# Minibinder edits against RlmN

The target is the bacterial dual-specificity RNA methyltransferase RlmN.

Target sequence: MTNLIDLTFHELESLIVSLGEPPYRARQVWQWLWQKRCREIAGMTDVSKALRARLEEVAEIRWPVVEMVRESRDGTVKFLLALDDGERVECVLIPEKDHYTACLSTQVGCAMGCGFCATGMLGFRRNMTPGEMLGQVLVGRQYLTDKGVELGLRNLVFMGMGEPLLNYENLLKTLEALHHPQGLDFSGRRITVSTAGVARHLLDLGRTGLCSLAISLHAPTQAQRERIMPGAARLELDKLMDLLAQYPLKPRERLTFEYLLLAGVNDADADARELVRLLSRVKAKVNLIVFNATPGLPYSPPDEARVLAFQDILKSKGLTATLRKSKGSDIAAACGQLRAECDGEGEGEGK

Starting binder sequence: SRLTPAEEARERYGQKIADVANDGSLNRRERGAKILAIMYDMEEELQELLRNPEGLSEEEIEEIRDELELVSIPAIKLWEYHMLFLN

In silico complex, binder last:
Amino acid sequence: MTNLIDLTFHELESLIVSLGEPPYRARQVWQWLWQKRCREIAGMTDVSKALRARLEEVAEIRWPVVEMVRESRDGTVKFLLALDDGERVECVLIPEKDHYTACLSTQVGCAMGCGFCATGMLGFRRNMTPGEMLGQVLVGRQYLTDKGVELGLRNLVFMGMGEPLLNYENLLKTLEALHHPQGLDFSGRRITVSTAGVARHLLDLGRTGLCSLAISLHAPTQAQRERIMPGAARLELDKLMDLLAQYPLKPRERLTFEYLLLAGVNDADADARELVRLLSRVKAKVNLIVFNATPGLPYSPPDEARVLAFQDILKSKGLTATLRKSKGSDIAAACGQLRAECDGEGEGEGK
Amino acid sequence: SRLTPAEEARERYGQKIADVANDGSLNRRERGAKILAIMYDMEEELQELLRNPEGLSEEEIEEIRDELELVSIPAIKLWEYHMLFLN
Repeated sequence: MTNLIDLTFHELESLIVSLGEPPYRARQVWQWLWQKRCREIAGMTDVSKALRARLEEVAEIRWPVVEMVRESRDGTVKFLLALDDGERVECVLIPEKDHYTACLSTQVGCAMGCGFCATGMLGFRRNMTPGEMLGQVLVGRQYLTDKGVELGLRNLVFMGMGEPLLNYENLLKTLEALHHPQGLDFSGRRITVSTAGVARHLLDLGRTGLCSLAISLHAPTQAQRERIMPGAARLELDKLMDLLAQYPLKPRERLTFEYLLLAGVNDADADARELVRLLSRVKAKVNLIVFNATPGLPYSPPDEARVLAFQDILKSKGLTATLRKSKGSDIAAACGQLRAECDGEGEGEGK
Repeated sequence: SRLTPAEEARERYGQKIADVANDGSLNRRERGAKILAIMYDMEEELQELLRNPEGLSEEEIEEIRDELELVSIPAIKLWEYHMLFLN
């Protein structure tokens, strides 16, 4: 049974035509899916009863199911979403000054869910479908509507579970659906794809113009990156920077580099100078992230003076460097006052 | 019929991850941390095989490289997510 929210607009047109209907009927169905957030085909009241019946024979609308919701005192909302195959992903809504940002997952693993990894031959991972990725946005928007929240879900960041570029085909379909003007109508400046630095499809993604790019960098050298994140051995930093130098950017657009500050690990003045050297090769801005101390973490956040000194070195060398406070052990404490301008900065104006 | 080194590792570490994922005594923070540690152990084993490839065919070596990418890159994203949204 086809899930209608897995389809691109073109695929929906093909389905509608295959049922003997003119392609303009696909726009009606598309608007019901994404603007009206319709969950049942029978509810599409400006679509003929005959077409609805024929659609129901071959298709359905399946959203991810909200299994658990946790709200922090700072307004951050964390969903545990059950997918149709029993896997689970997390999705986070982050309140900003005048909107919400959703942090979206792109791959499923048993890392965060309560499901089981009993798929055997495929192991403990799979790529999310377009409908599963888009379903996070539907759930988030519906949640805000149900709570009577007037601020919109306007910014998206693919910084949840999984590496987006390992799911490029479905990511591309998702981005196309997000952009559709008669559907969700997100602009590319409101969508950020955050990659650990996978080379495959990186330039292809840039050529689409459908999103901003962020790099999960977290250290200024290969050796430090590998120490923090052993998997970075697979992602040679110098080769990544060579590739990013070729990344197509709009005239005022910059690459965002995510940098989580870790006391005594990557927060020294020398590290800031190394970061300036590394990023001199591209049009860059840095999103510095300060996490809340949590018992059991192997790292501590730097004190405020250390954070500001690090930031000042970057700024003194002409780098835009914003601060964002991360989510901590108590989700209520995570959304501090330092997060202004972190998300959606690709829009330039910040309004 | 015989598992390649990459297939053997996937099966063994996949089972370890499944056991943690299904352990009802763990909260989500504990579960995430244990799964990440298992992924790091898998990375180290696969990297060690590549550093000492004696007795491995070129096909087996390439399969290990592919498996390493599928573990290593998502582990970076899990670590990042854990630090940003640990609770």

Every structure here, and every gain, loss or lack of change, is computed rather than measured.

Mutant 1. L78F, in binder helix 3, leaves predicted affinity about level. Leucine touches the target's Ala111 and Met112, while phenylalanine reaches only Met112. The larger ring appears to fit beside this loop without adding anything, and the starting design remains the running best.

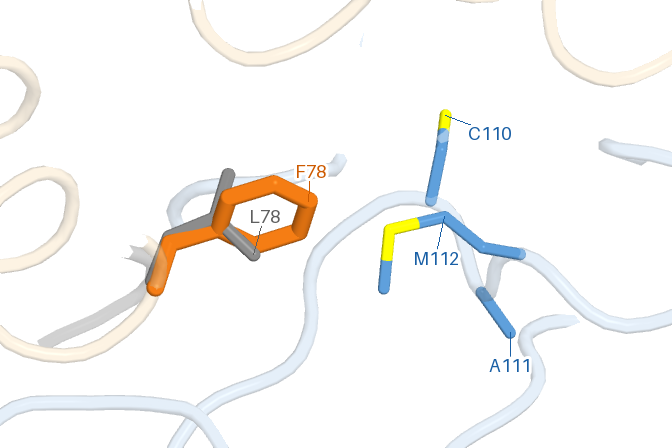
L78F near target Cys110, Ala111 and Met112, with the old side chain gray, the new one orange and target residues blue. Dashes in these pictures mark polar contacts in a single prediction; the text goes by what most predictions agree on, which may be fewer bonds.

Mutant 2. K77I with M83D, both in helix 3, makes a far poorer predicted binder, with no reliable pose. In the running best, Lys77 hydrogen-bonds to target Ser194 and Ser216, and Met83 lies against target Leu260, Phe291, Leu297 and Tyr299. Isoleucine cannot make those side-chain bonds, and aspartate would bring a charge into a largely hydrophobic patch. Either could be responsible, and neither is kept.

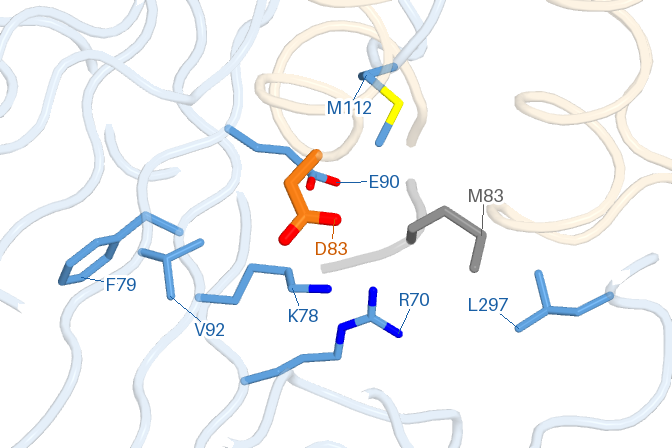
M83D, with the mutant laid onto the earlier pose, shown with target Lys78, Glu90, Val92, Met112 and Leu297.

Mutant 3. Predicted affinity falls steeply with I17M in helix 1 and E69K in helix 3, and the mutant cannot be placed with confidence. Beforehand, Ile17 rests on target Cys110, and Glu69 only grazes target Leu166 and Arg234. A lysine near Arg234 might be repelled, but such light contacts hardly explain so large a loss. Both edits are dropped.

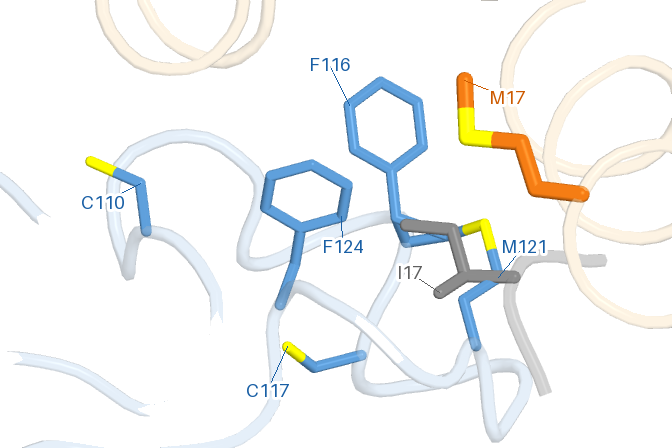
I17M near target Cys110, Phe116, Cys117 and Met121.

Mutant 4. The helix 3 pair L68F and P74H is predicted to be advantageous. Phe68 lies against target Arg234, as the leucine did. Pro74 touched only target Leu166, whereas histidine also reaches Met121 and Phe124 and hydrogen-bonds to Gln107. The pose shifts, and helix 1 gains contacts with target Cys110, Cys117 and Gly120. Histidine's added reach and the removal of a mid-helix proline are plausible causes, though the edits are not separated. Both enter the running best.

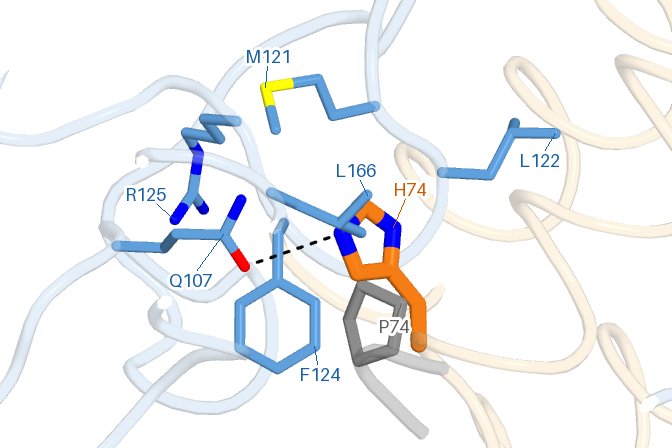
P74H among target Gln107, Met121, Phe124 and Leu166.

Mutant 5. R31A, in helix 2, is predicted to be damaging. Arginine hydrogen-bonds to the backbone of target Ala111 and touches Gly113, while alanine makes no lasting contact. The long side chain probably helps seat helix 2 against this loop, so Arg31 stays.

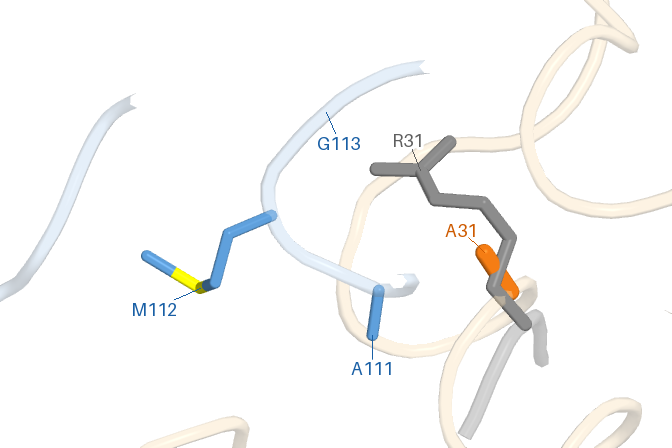
R31A beside target Ala111, Met112 and Gly113.

Mutant 6. Combining Q15F in helix 1 with H74F in helix 3 gives a poorer predicted binder. Position 15 stays clear of the target with either side chain. Phe74 remains against target Phe124 and Leu166, but loses Met121 and cannot hydrogen-bond to Gln107. This suggests that the site prefers a ring with a polar group, although Q15F may also contribute. Neither edit is retained.

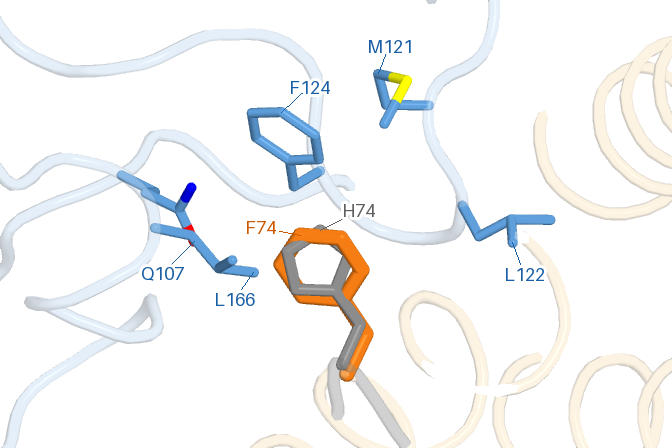
H74F among target Gln107, Met121, Phe124 and Leu166.

Mutant 7. With M83Q, in helix 3, predicted affinity rises. Glutamine keeps methionine's contacts with target Leu260 and Phe291, gives up Tyr299, and hydrogen-bonds to Thr294 and the backbone of Asn292. A neutral amide of similar length seems to suit the border between hydrophobic surface and polar loop. The pose shifts, bringing binder Leu36 and Tyr40 onto target Leu297, while binder Arg31 loses its bond to Ala111. Gln83 joins the running best.

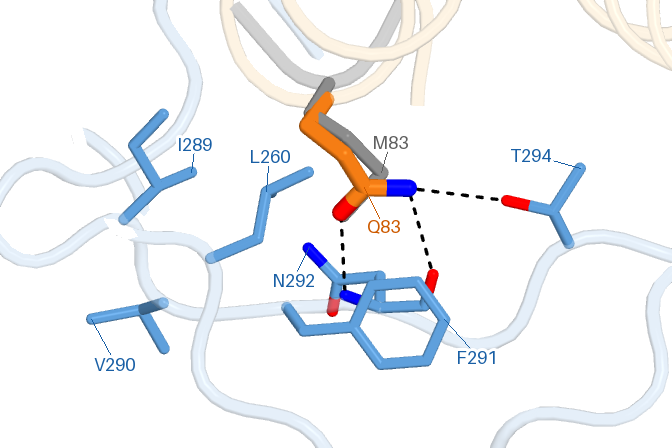
M83Q, with the old binder laid onto the new pose, near target Leu260, Phe291, Asn292 and Thr294.

Mutant 8. E11Y, in helix 1, is predicted to be tolerated, with no clear gain. Glutamate leans on target Met121, and tyrosine merely brushes it. That contact apparently matters little, and the running best is unchanged.

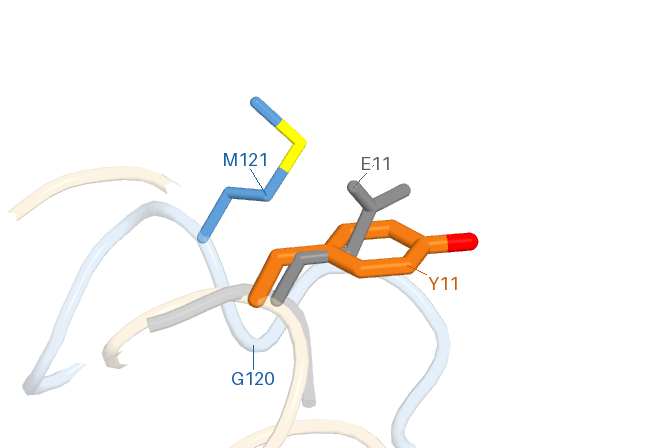
E11Y near target Gly120 and Met121.

Mutant 9. Predicted affinity falls when F68S and Y81E are made together in helix 3. Phe68 covers target Pro230 and Gly231, whereas serine scarcely reaches Gly231. Tyr81 hydrogen-bonds to target Glu90 and contacts Val92, Cys103, Met112 and Gly160, of which glutamate keeps only Gly160. Lost packing at either site, or a new negative charge near Glu90, could account for the fall. The pair is discarded.

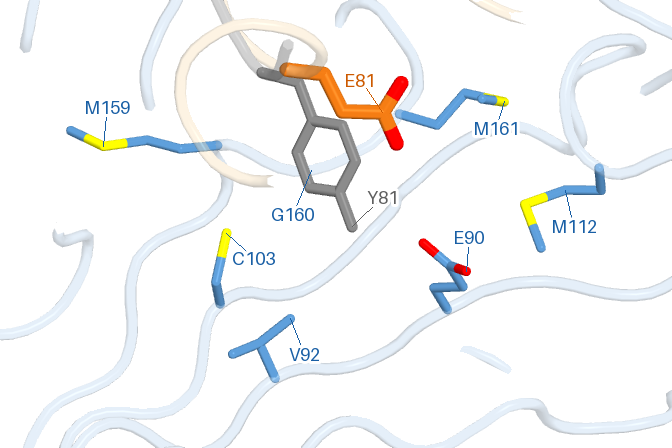
Y81E among target Glu90, Val92, Cys103, Met112 and Gly160.

Mutant 10. E69Y, in helix 3, has little effect on predicted affinity. In the current pose, Glu69 touches target Gly231 and forms a salt bridge with Arg234. Tyrosine instead lies against Ala232 and Arg234, so its packing may compensate for the lost charge pair. Glu69 is kept.

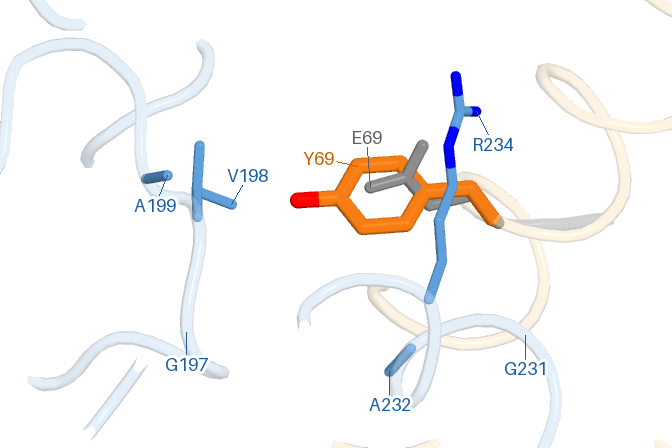
E69Y beside target Gly231, Ala232 and Arg234.

Mutant 11. Q15M, in helix 1, yields an about equally good predicted binder. Glutamine only skims target Gly120, while Met15 forms a main-chain hydrogen bond with it. That bond needs no particular side chain and brings no evident benefit, so the edit is not adopted.

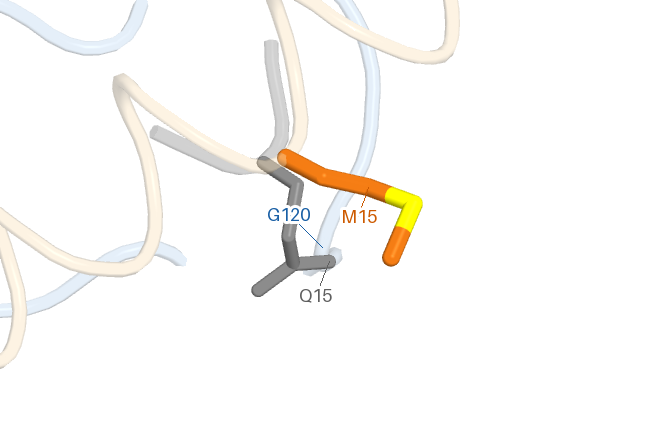
Q15M next to target Gly120.

Mutant 12. I17M, now made alone in helix 1, is predicted to be tolerated. Isoleucine here contacts target Leu122, and methionine trades this for a faint touch on Cys110. The result points to E69K, or the combination, as the trouble in mutant 3, although the binder and its pose have changed since. Ile17 remains.

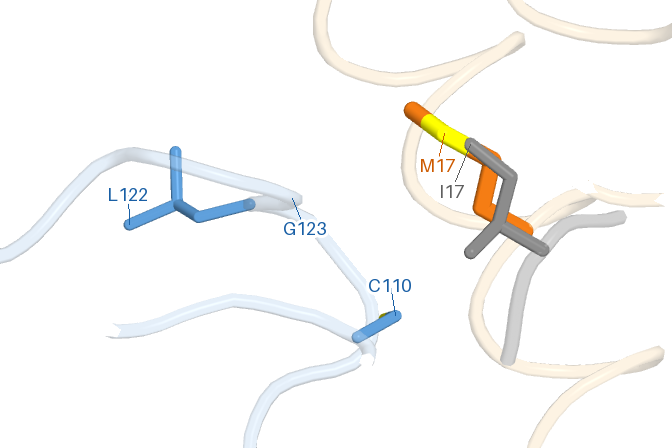
I17M near target Cys110, Leu122 and Gly123.

Mutant 13. Predicted affinity holds steady with L84M, near the end of helix 3. Leu84 uses its backbone to hydrogen-bond to target Ser326 and Lys327. Methionine keeps the Lys327 bond, loses the Ser326 bond and adds contact with target Met159. The exchange looks even, and the running best stands.

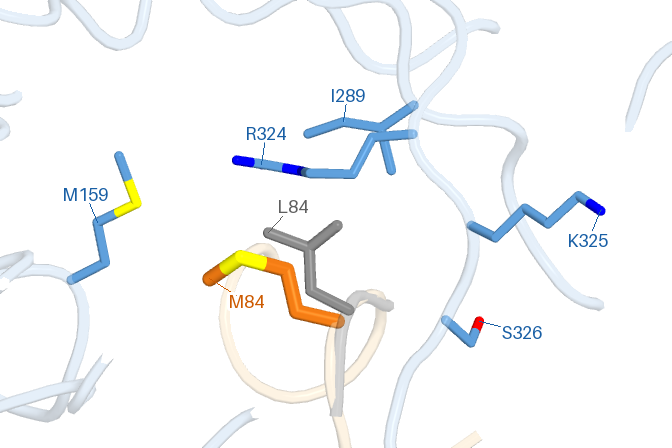
L84M near target Met159, Ile289 and Ser326.

Mutant 14. R28E in helix 2 plus W79L in helix 3 produces a better predicted binder. Arg28 pairs with target Glu90 but sits close to the like charge of target Lys78. Glutamate reverses this, pairing with Lys78 while lying near Glu90. It also contacts target Met112, Gly113 and Ala332, with a main-chain hydrogen bond to Ala332. Trp79 spans target Leu260, Leu262, Phe291, Leu297 and Tyr299, whereas leucine keeps only Leu260. The new contacts at position 28 may drive the gain, or the smaller residue at 79 may let the binder settle. Both edits pass into the running best.

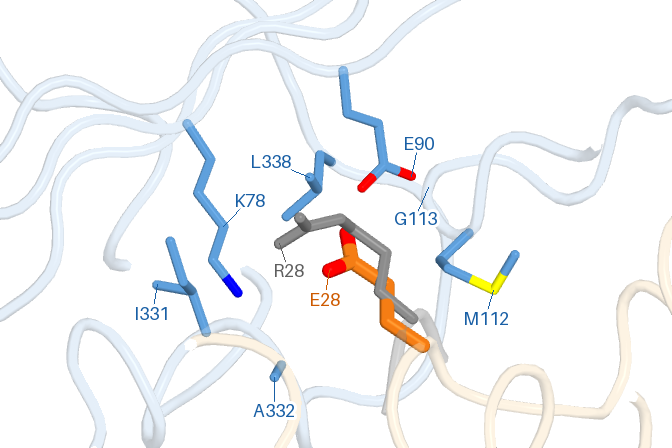
R28E among target Lys78, Glu90, Met112, Gly113 and Ala332.

Mutant 15. H74Y and Y81F, both in helix 3, are together predicted to be neutral. Tyr74 preserves histidine's hydrogen bond to target Gln107 and contact with Phe124, and adds Met112 and Gly162. Phe81 loses the hydrogen bond to target Glu90 but stays against Val92 and Gly160 and reaches Cys103. Binder Arg31 and Ile35 lose their hold on target Met112. Unless gains and losses cancel, the ring at 81 seems to matter more than its hydroxyl. Neither edit is carried forward.

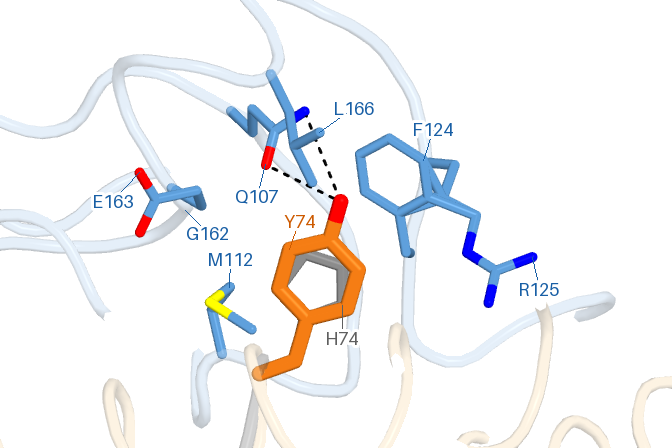
H74Y among target Gln107, Met112, Phe124 and Gly162.

Mutant 16. E58P with F68L, both in helix 3, leaves predicted affinity much as it was. Neither residue at 58 engages the target. Leu68 keeps the contact with target Gly231 but not Pro230, which suggests that an aromatic ring is optional here. The running best does not change.

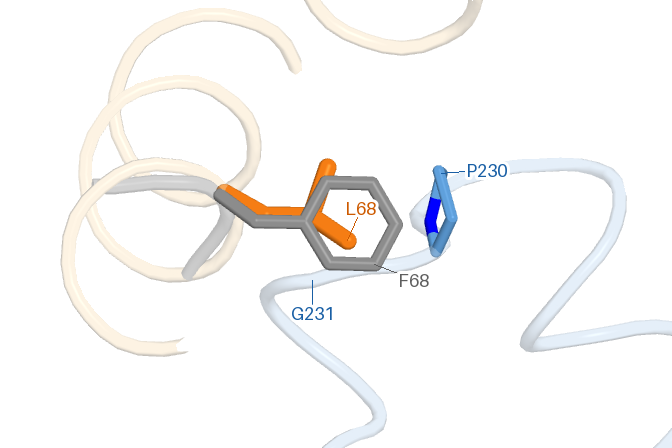
F68L beside target Pro230 and Gly231.

The best design overall is mutant 14, which carries R28E, L68F, P74H, W79L and M83Q. It is a far better predicted binder than the start, with a confidently modelled interface.

Final binder sequence: SRLTPAEEARERYGQKIADVANDGSLNERERGAKILAIMYDMEEELQELLRNPEGLSEEEIEEIRDEFELVSIHAIKLLEYHQLFLN

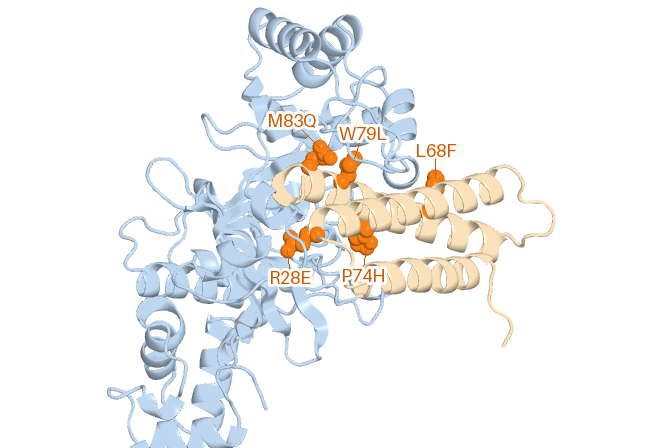
The final complex, with the target pale blue, the binder pale orange and side chains that differ from the start as orange spheres.

The predictions favor a binder whose helix 3 carries most of the interface, mixing hydrophobic packing with well-placed polar groups. The clearest single gain is glutamine at binder position 83, bonding to target Asn292 and Thr294. They also favor a hydrogen-bonding ring at 74 for target Gln107, an aromatic at 81 against target Val92, and a hydrophobic residue at 68 by target Gly231. Binder Lys77 bonds to target Ser194, and the untested Glu80 and Phe85 engage target His218 and Ile94, respectively. On helix 2, the predictions favor Arg31 against the target loop around Met112, and Glu28 facing target Lys78 when accompanied by Leu79 on helix 3.

Alanine at binder position 31 is disfavored on its own. The pairs K77I with M83D, I17M with E69K, Q15F with H74F, and F68S with Y81E are also best avoided, though none isolates a culprit. Single edits at binder positions 11, 15, 17, 78 and 84, and tyrosine at 69, make little predicted difference.